The target is a bacterial multi-ubiquitin domain-containing protein.

Target sequence: MNDHKITILINQTPYHFEQDTLSPQNFRDAVHAPGEYEVWQILKSPDPEGQLPKDDLQVTSEVLIKSGQHYRVVPPGTFGGTDGV

Starting antibody Fv, numbered sequentially along each chain: VH: QVQLQESGPGLVKPSETLSLTCTVSGGSVISDDYLWGWIRQPPGKGLEWIGSIYNGEITLYNPSLKSRVTISVDTSKNQFSLKMNSMTAADTAVYYCARAAPVKAETKKRLDSIYFDYWGQGTLVTVSS VL: QSALTQPPSVSGAPGQRVAISCTGSSADSELLFAVHWYQQLPRTAPKLLIYGSNKRPSGVPDRFSGSQSGTSASLVITGLQPEDEADYFCQSFDLSLDARVFGTGTKVTVL

In silico complex, binder last:
Amino acid sequence: MNDHKITILINQTPYHFEQDTLSPQNFRDAVHAPGEYEVWQILKSPDPEGQLPKDDLQVTSEVLIKSGQHYRVVPPGTFGGTDGV
Amino acid sequence: QVQLQESGPGLVKPSETLSLTCTVSGGSVISDDYLWGWIRQPPGKGLEWIGSIYNGEITLYNPSLKSRVTISVDTSKNQFSLKMNSMTAADTAVYYCARAAPVKAETKKRLDSIYFDYWGQGTLVTVSS
Amino acid sequence: QSALTQPPSVSGAPGQRVAISCTGSSADSELLFAVHWYQQLPRTAPKLLIYGSNKRPSGVPDRFSGSQSGTSASLVITGLQPEDEADYFCQSFDLSLDARVFGTGTKVTVL
Repeated sequence: MNDHKITILINQTPYHFEQDTLSPQNFRDAVHAPGEYEVWQILKSPDPEGQLPKDDLQVTSEVLIKSGQHYRVVPPGTFGGTDGV
Repeated sequence: QVQLQESGPGLVKPSETLSLTCTVSGGSVISDDYLWGWIRQPPGKGLEWIGSIYNGEITLYNPSLKSRVTISVDTSKNQFSLKMNSMTAADTAVYYCARAAPVKAETKKRLDSIYFDYWGQGTLVTVSS
Repeated sequence: QSALTQPPSVSGAPGQRVAISCTGSSADSELLFAVHWYQQLPRTAPKLLIYGSNKRPSGVPDRFSGSQSGTSASLVITGLQPEDEADYFCQSFDLSLDARVFGTGTKVTVL
């Protein structure tokens, strides 16, 4: 069923994977980041009331990825953009 | 050699929707290697990234404009388009389409990034009643 | 909304060296992403000059060079020519804005 390619955004840059599960180290390797960098998923979904999720979720174990998801890979302790703006 | 050409109206009334199209020649608008973006420049001022589209489906938007912007692709015409609603006088600018490409970081101190290697000539959009 | 600061102008005589800095919104902030540079001649579109901090695309003269270290990036023009009189913009990615950002721009004047 998989079409050979899942495309996600990491720091607003497209990356391709043939696998659908990624570890935090897989994210860091894809962007050539050091091992201490943190991985965060930006959760941006409009809701009926127009409120957006305010917090990114830190990726600390393997996650299932889907095309169009947005992630950030950042140095430790630098995150201030919990809503991904 | 890839070439990009903007087309669309030069005058838009306040509160209306801008619609611009970029025609790509010498390459495919659907590509694993490139993104297609819109950048604007108010007269006498600097450049602002509006957004990009990758492979006809994956959109990347400047969060400051995201609520008003839609970028799409027409593969049959090898074009990509910008729609920006709720235009105001502050949106008066030259609008450029551009091709973008990633470059991989050379050191562990820096992350991969995206640059714009080919630009259209730009089209002035004036927002006035 | 620009997170990259450049001097408003620099000038030099033909044959001289000029340098243009590009710094983040705080003088102590690391530039996490490679900086790219564009030349904009009067009434024309920007043209890519340097990408990936220091790489020069085909057709750009080798008197243009780029470097990046820590909190800043620099574009250097050696052997300044009258045709180099233009606006120059750096460009990168800002994590807090989650956006591609261009610098404030620098006008190079050839005396």

Every structure here is predicted, and every binding outcome is inferred from those predictions rather than measured.

## Step 1: CDR-L3

Light-chain F93L + D98N leaves computed binding about level. Leu93 lies against target Asn11 and Gln12, as the phenylalanine did. Asn98 keeps the backbone hydrogen bond to target Gln12, adds another bond to it, and reaches target Pro46. The substitutes seem to do much the same job, and the starting sequence remains the working design.

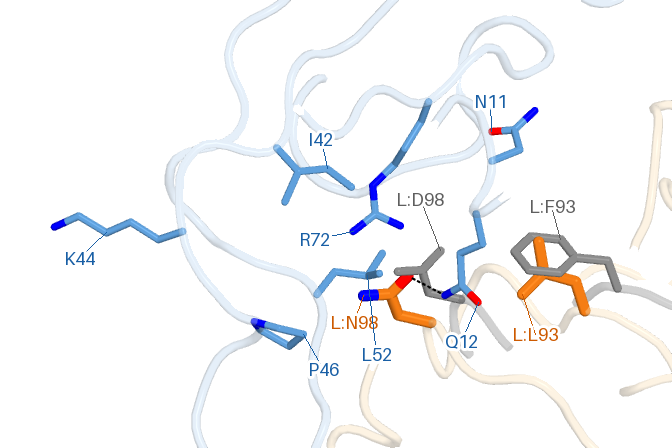
Light-chain F93L + D98N near target Asn11, Gln12 and Pro46, with old side chains gray, new ones orange and target residues blue. In every panel, a dashed line is a polar contact in that particular model; some don't hold up in repeat predictions, and the text doesn't count them.

## Step 2: CDR-H2

With heavy-chain L60D + Y61L, the model finds binding about as likely as before. Asp60 trades leucine's hydrophobic contact with target Leu9 for a hydrogen bond to target His70, while position 61 loses its backbone bond to target Gln12. Gains and losses may cancel, and neither edit is kept.

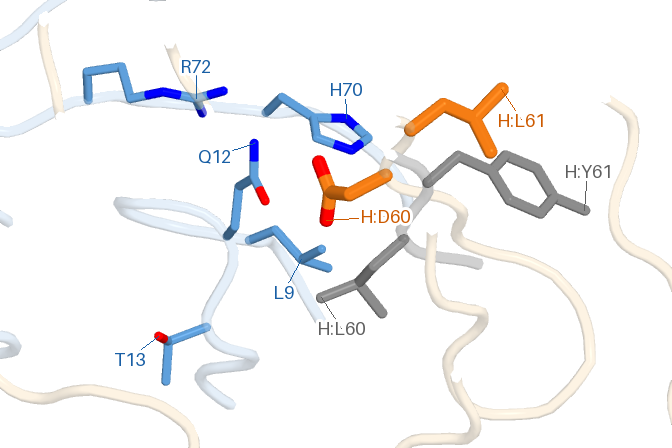
Heavy-chain L60D + Y61L beside target Leu9, Gln12 and His70.

## Step 3: CDR-H3 and CDR-L1

Heavy-chain R110Q + light-chain F33Q raises computed binding. Gln110 only grazes the target, like the arginine before it, and Gln33 gives up the ring's contact with target Asn11. The benefit may be indirect: heavy-chain Trp49 and Leu111 now meet target Gln12 and Val31 respectively, and light-chain Leu95 settles against Asn11. This becomes the working design.

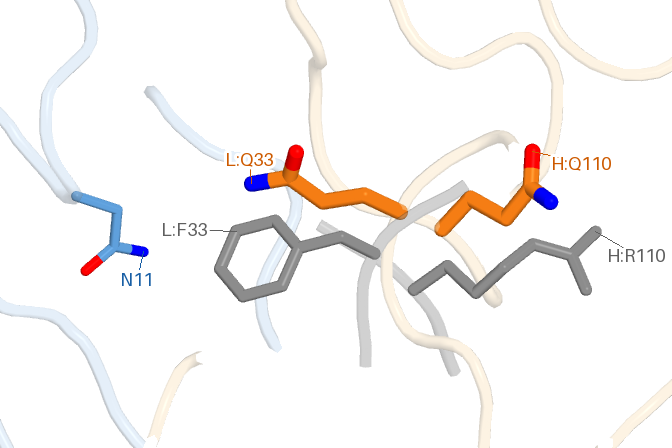
Heavy-chain R110Q + light-chain F33Q, shown with target Asn11.

## Step 4: CDR-L2 and CDR-L3

Light-chain N54S + D98N makes no real difference to computed binding. Position 54 has no lasting target contact in either form. Asn98 loses the salt bridge that Asp98 now makes with target Arg72, but still rests against it and target Gln12. The charge therefore looks dispensable when the shape is preserved. The working design is unchanged.

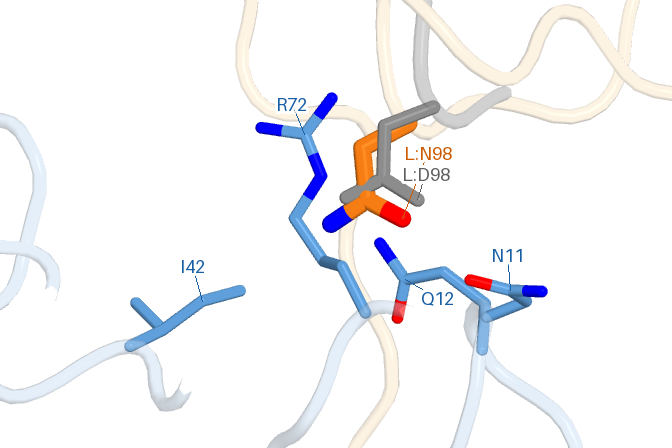
Light-chain D98N next to target Gln12 and Arg72.

## Step 5: CDR-H1 and CDR-H2

Heavy-chain L35V + Y54D is far less likely to bind, by the model, and is dropped. Leu35 and Tyr54 both lay against target Pro14, and the tyrosine also covered target Thr7 and hydrogen-bonded to target His16. The variant cannot be placed reliably, so its contacts are unknown. Shrinking both side chains and adding a charge plausibly spoils this patch.

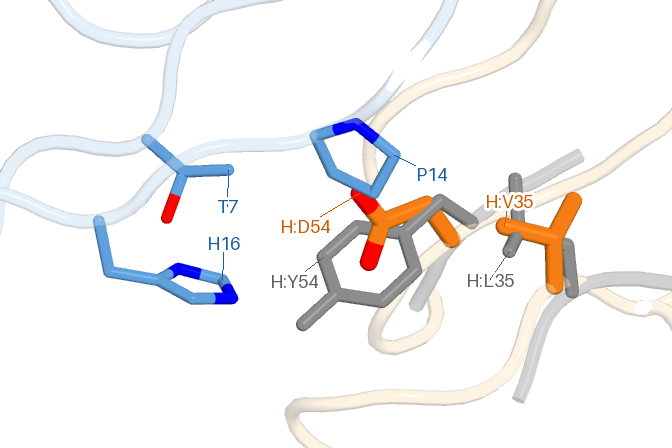
Heavy-chain L35V + Y54D with target Thr7, Pro14 and His16.

## Step 6: CDR-L3

After light-chain F93L + D98S, computed binding goes down. Leu93 retains its contacts with target Asn11 and Gln12. Ser98 keeps the backbone bond to Gln12 and hydrogen-bonds to target Arg72, but loses the salt bridge and its close fit against both. Since F93L was tolerated in step 1, the small serine is the likelier cause, though the background differs. Neither edit stays.

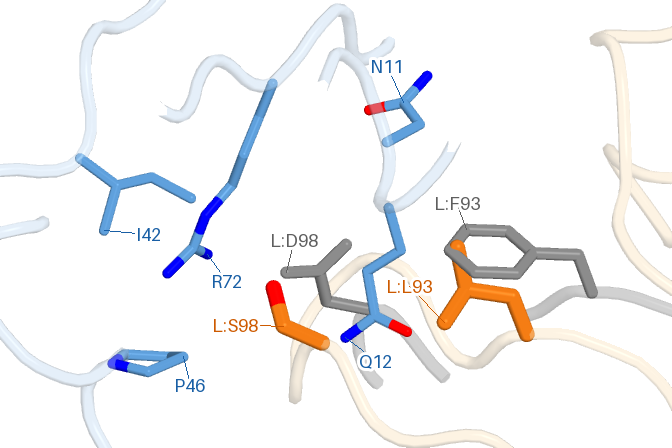
Light-chain F93L + D98S among target Asn11, Gln12 and Arg72.

## Step 7: CDR-L3

Light-chain F93Y + D98R sends computed binding down sharply and is discarded. No trustworthy placement emerges from which to read new contacts. Asp98 was paired with target Arg72, so a long, positive arginine could repel or crowd that residue. The hydroxyl added at 93, beside target Asn11 and Gln12, may also matter.

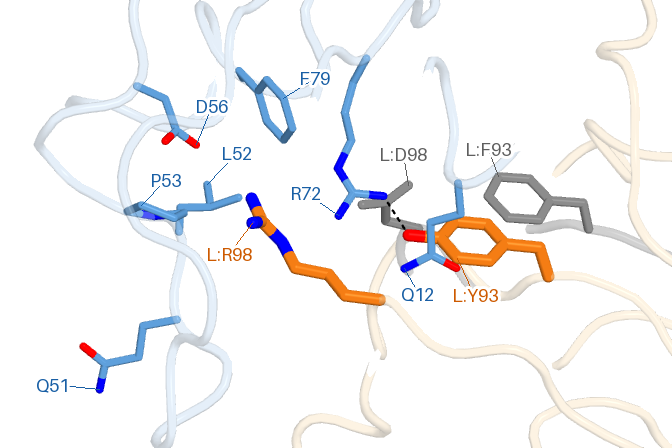
Light-chain F93Y + D98R with target residues including Gln12 and Arg72.

## Step 8: CDR-L3

Light-chain F93R + S96Q makes binding much less likely in the model. Arg93 leaves target Gln12 and brings its positive charge near target Arg72, while position 96 loses its backbone bond to that arginine. The antibody shifts, and heavy-chain Tyr54 comes off target His16. Repulsion is a reasonable suspect, and the working design stands.

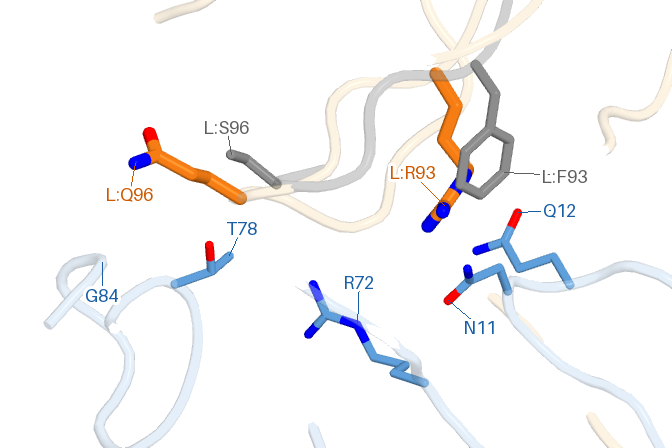
Light-chain F93R + S96Q near target Asn11, Gln12 and Arg72.

## Step 9: CDR-H3 and CDR-L3

With heavy-chain A105Y + light-chain S96E, computed binding falls steeply, so the pair is left behind. Tyr105 gains a backbone bond to target His32, which alanine only brushed. Glu96 loses serine's backbone bond to target Arg72 and forms no salt bridge despite its opposite charge. Together with step 8, this suggests that longer side chains fit poorly at 96, although neither was tested alone.

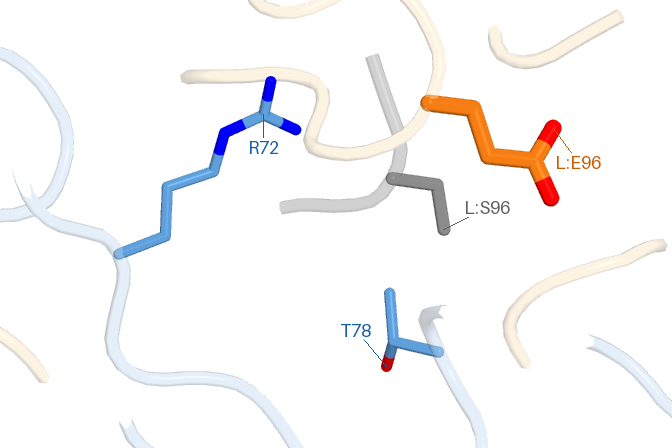
Light-chain S96E with target Arg72 and Thr78.

## Step 10: CDR-H2 and CDR-L3

Heavy-chain I58L + light-chain D98G lowers computed binding and is not retained. Leu58 still meets target Leu9 and Gly68 but misses Thr7. Gly98 keeps only the backbone bond to target Gln12, having no side chain to lay against it or target Arg72. Either loss could account for the decline.

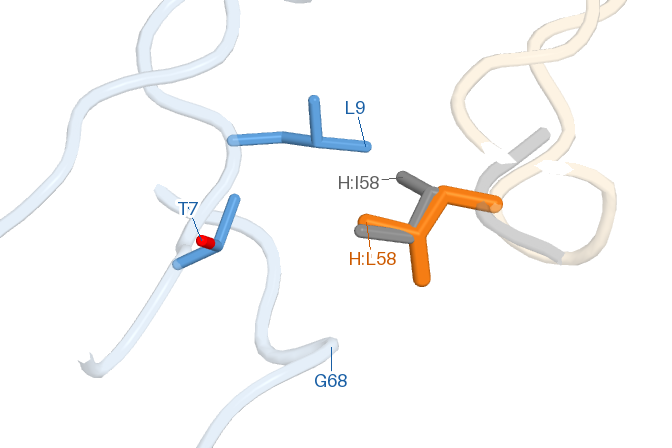
Heavy-chain I58L beside target Thr7, Leu9 and Gly68.

## Step 11: CDR-H2

The heavy-chain Y54L + Y61R variant is less likely to bind, by the model. Leu54 merely skims target Thr7, Leu9 and Pro14, and has no hydroxyl to offer target His16. Arg61 loses the backbone bond to target Gln12. Two parts of the loop appear to loosen at once, and both edits are set aside.

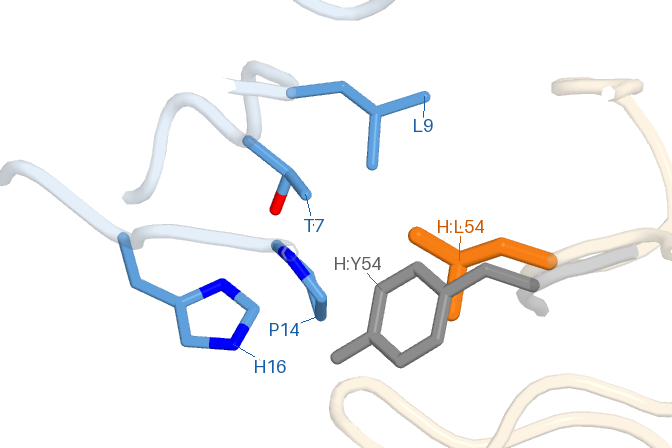
Heavy-chain Y54L near target Thr7, Leu9, Pro14 and His16.

## Step 12: CDR-H2 and CDR-L3

Under heavy-chain Y61S + light-chain R100D, computed binding drops. Ser61 preserves the backbone bond to target Gln12. Arg100 had leaned on Gln12 and hydrogen-bonded to its backbone, whereas the short aspartate, a poor hydrogen-bond donor, holds no stable contact. That points toward R100D without isolating it. The working design carries on.

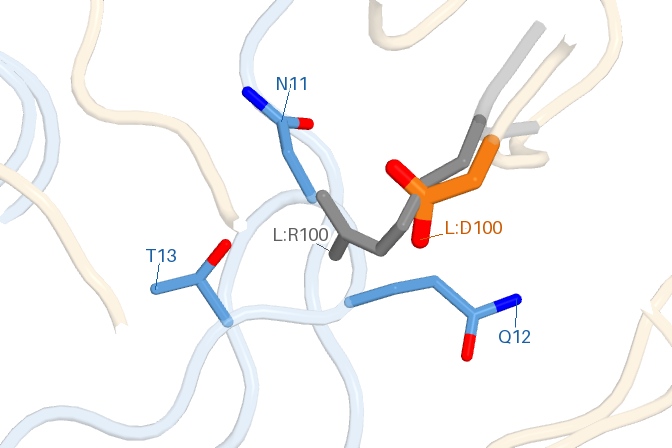
Light-chain R100D with target Asn11, Gln12 and Thr13.

## Step 13: CDR-H3 and CDR-L1

Heavy-chain P102K + light-chain L31E is more likely to bind, by the model. Where proline had no steady partner, Lys102 lies along target Thr13 and hydrogen-bonds to the backbone of target Pro14. A long side chain with a donor at its tip seems well suited to this strand. Position 31 stays out of regular contact, though an indirect contribution is possible. Heavy-chain Asp112 loses its bond to target His32. Both edits enter the working design.

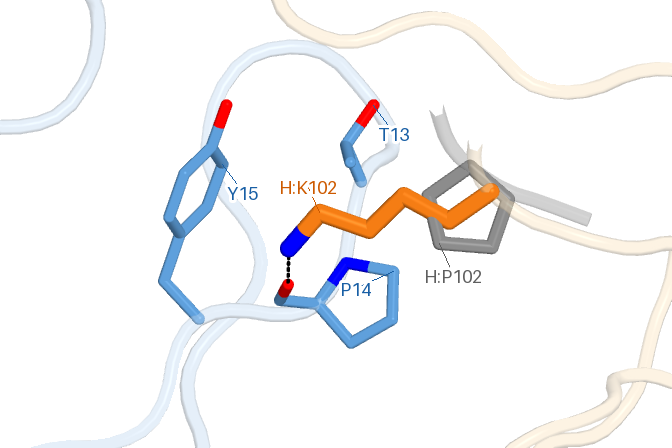
Heavy-chain P102K alongside target Thr13, Pro14 and Tyr15.

## Step 14: CDR-H2 and CDR-L3

Heavy-chain Y54N + light-chain L95I brings a large fall in computed binding and is rejected. Asn54 hardly reaches target Pro14 and loses target Thr7 and His16. Ile95 keeps the backbone bond to target Arg72 but moves from target Asn11 to Val74. The missing aromatic ring looks like the greater loss, in line with steps 5 and 11.

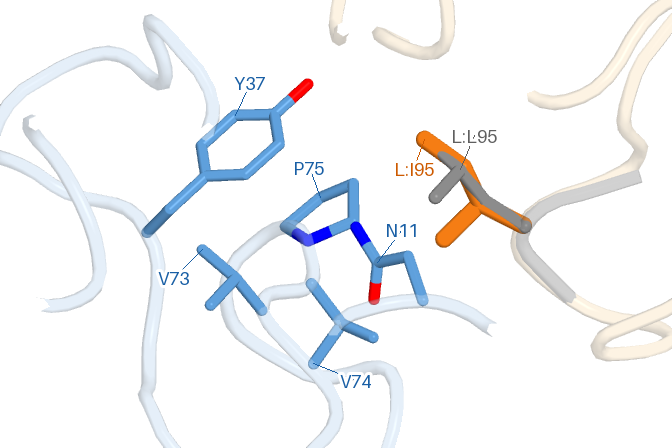
Light-chain L95I among target Asn11, Val74 and Pro75.

## Step 15: CDR-H3 and CDR-L3

With heavy-chain K102V + light-chain D98Y, the model finds binding far less likely. Val102 still touches target Thr13 but loses the bond to Pro14. Tyr98 gives up the salt bridge to target Arg72, yet adds contacts with target Asn11, Ile42 and His70. These contacts do not readily explain so large a fall. Neither edit is carried forward.

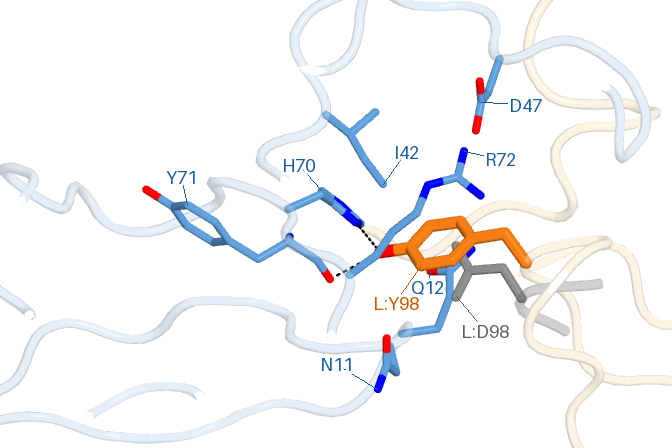
Light-chain D98Y with target Gln12, Ile42, His70 and Arg72.

## Step 16: CDR-H2 and CDR-H3

Heavy-chain Y54L + K102N takes computed binding down, leaving the working design as it was. Leu54 holds target Pro14 but not Thr7 or His16. Asn102 only brushes target Thr13 and Pro14, without lysine's hydrogen bond. Both replacements seem too short to span their predecessors' contacts.

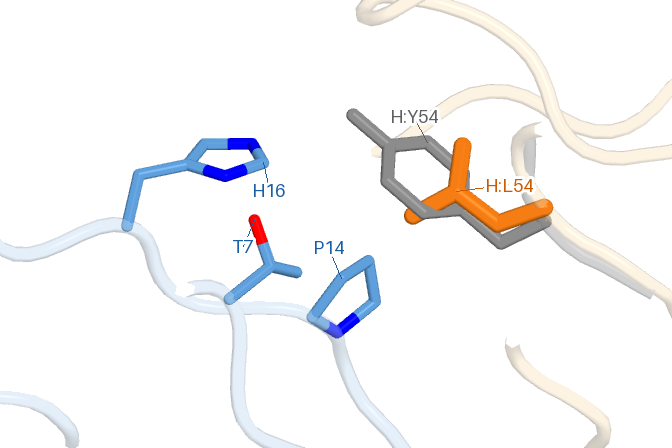
Heavy-chain Y54L beside target Thr7, Pro14 and His16.

## Step 17: CDR-H2 and CDR-H3

After heavy-chain Y61H + L111M, computed binding goes up, and both edits are kept. His61 maintains the backbone bond to target Gln12. Met111 retains leucine's contacts with target Asn11 and Val31 and adds Thr13, perhaps because its unbranched chain is more adaptable. Nearby, heavy-chain Gln110 gains a backbone bond to target His32, and heavy-chain Asp112 switches to a backbone bond with target Tyr15. The two edits' shares cannot be separated.

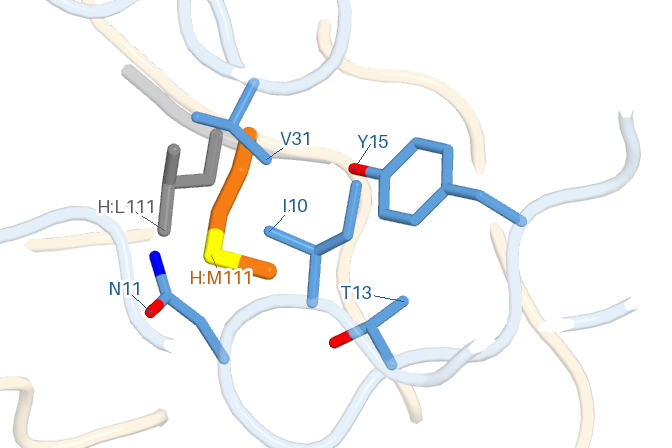
Heavy-chain L111M among target Asn11, Thr13, Tyr15 and Val31.

## The resulting design

The best design carries heavy-chain Y61H + P102K + R110Q + L111M and light-chain L31E + F33Q. By the model, it is far more likely to bind than the starting antibody, and its interface is predicted with confidence.

Final sequence: VH: QVQLQESGPGLVKPSETLSLTCTVSGGSVISDDYLWGWIRQPPGKGLEWIGSIYNGEITLHNPSLKSRVTISVDTSKNQFSLKMNSMTAADTAVYYCARAAKVKAETKKQMDSIYFDYWGQGTLVTVSS VL: QSALTQPPSVSGAPGQRVAISCTGSSADSEELQAVHWYQQLPRTAPKLLIYGSNKRPSGVPDRFSGSQSGTSASLVITGLQPEDEADYFCQSFDLSLDARVFGTGTKVTVL

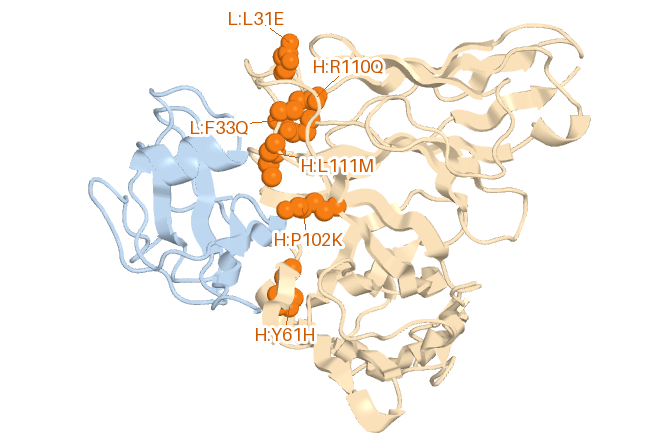
The whole final complex, with the target pale blue, the antibody pale orange and side chains that differ from the start as orange spheres.

## What the predictions favor

The predictions favor a binder that covers the target from Thr7 to His16 while also engaging its Arg72. Every edit came paired, so preferences at single positions are inferences.

On the heavy chain, they favor tyrosine at 54, whose ring and hydroxyl suit target Thr7, Pro14 and His16, flanked by hydrophobic Leu35, Ile58 and Leu60. Long, flexible side chains appear to suit 102 and 111: lysine along target Thr13 and Pro14, and methionine across target Asn11, Thr13 and Val31. Histidine or tyrosine at 61 preserves a backbone bond to target Gln12.

On the light chain, they favor a hydrophobic residue at 93 against target Asn11 and Gln12, leucine at 95 against target Val74 and Pro75, a small serine at 96, and arginine at 100 to reach the Gln12 backbone. Position 98 is best served by aspartate or the similarly shaped asparagine.

The predictions disfavor smaller, nonaromatic residues at heavy-chain 54 and shorter ones at heavy-chain 102. On the light chain, they disfavor longer residues at 96, much smaller or bulkier ones at 98, aspartate at 100, and arginine at 93 or 98, close to target Arg72.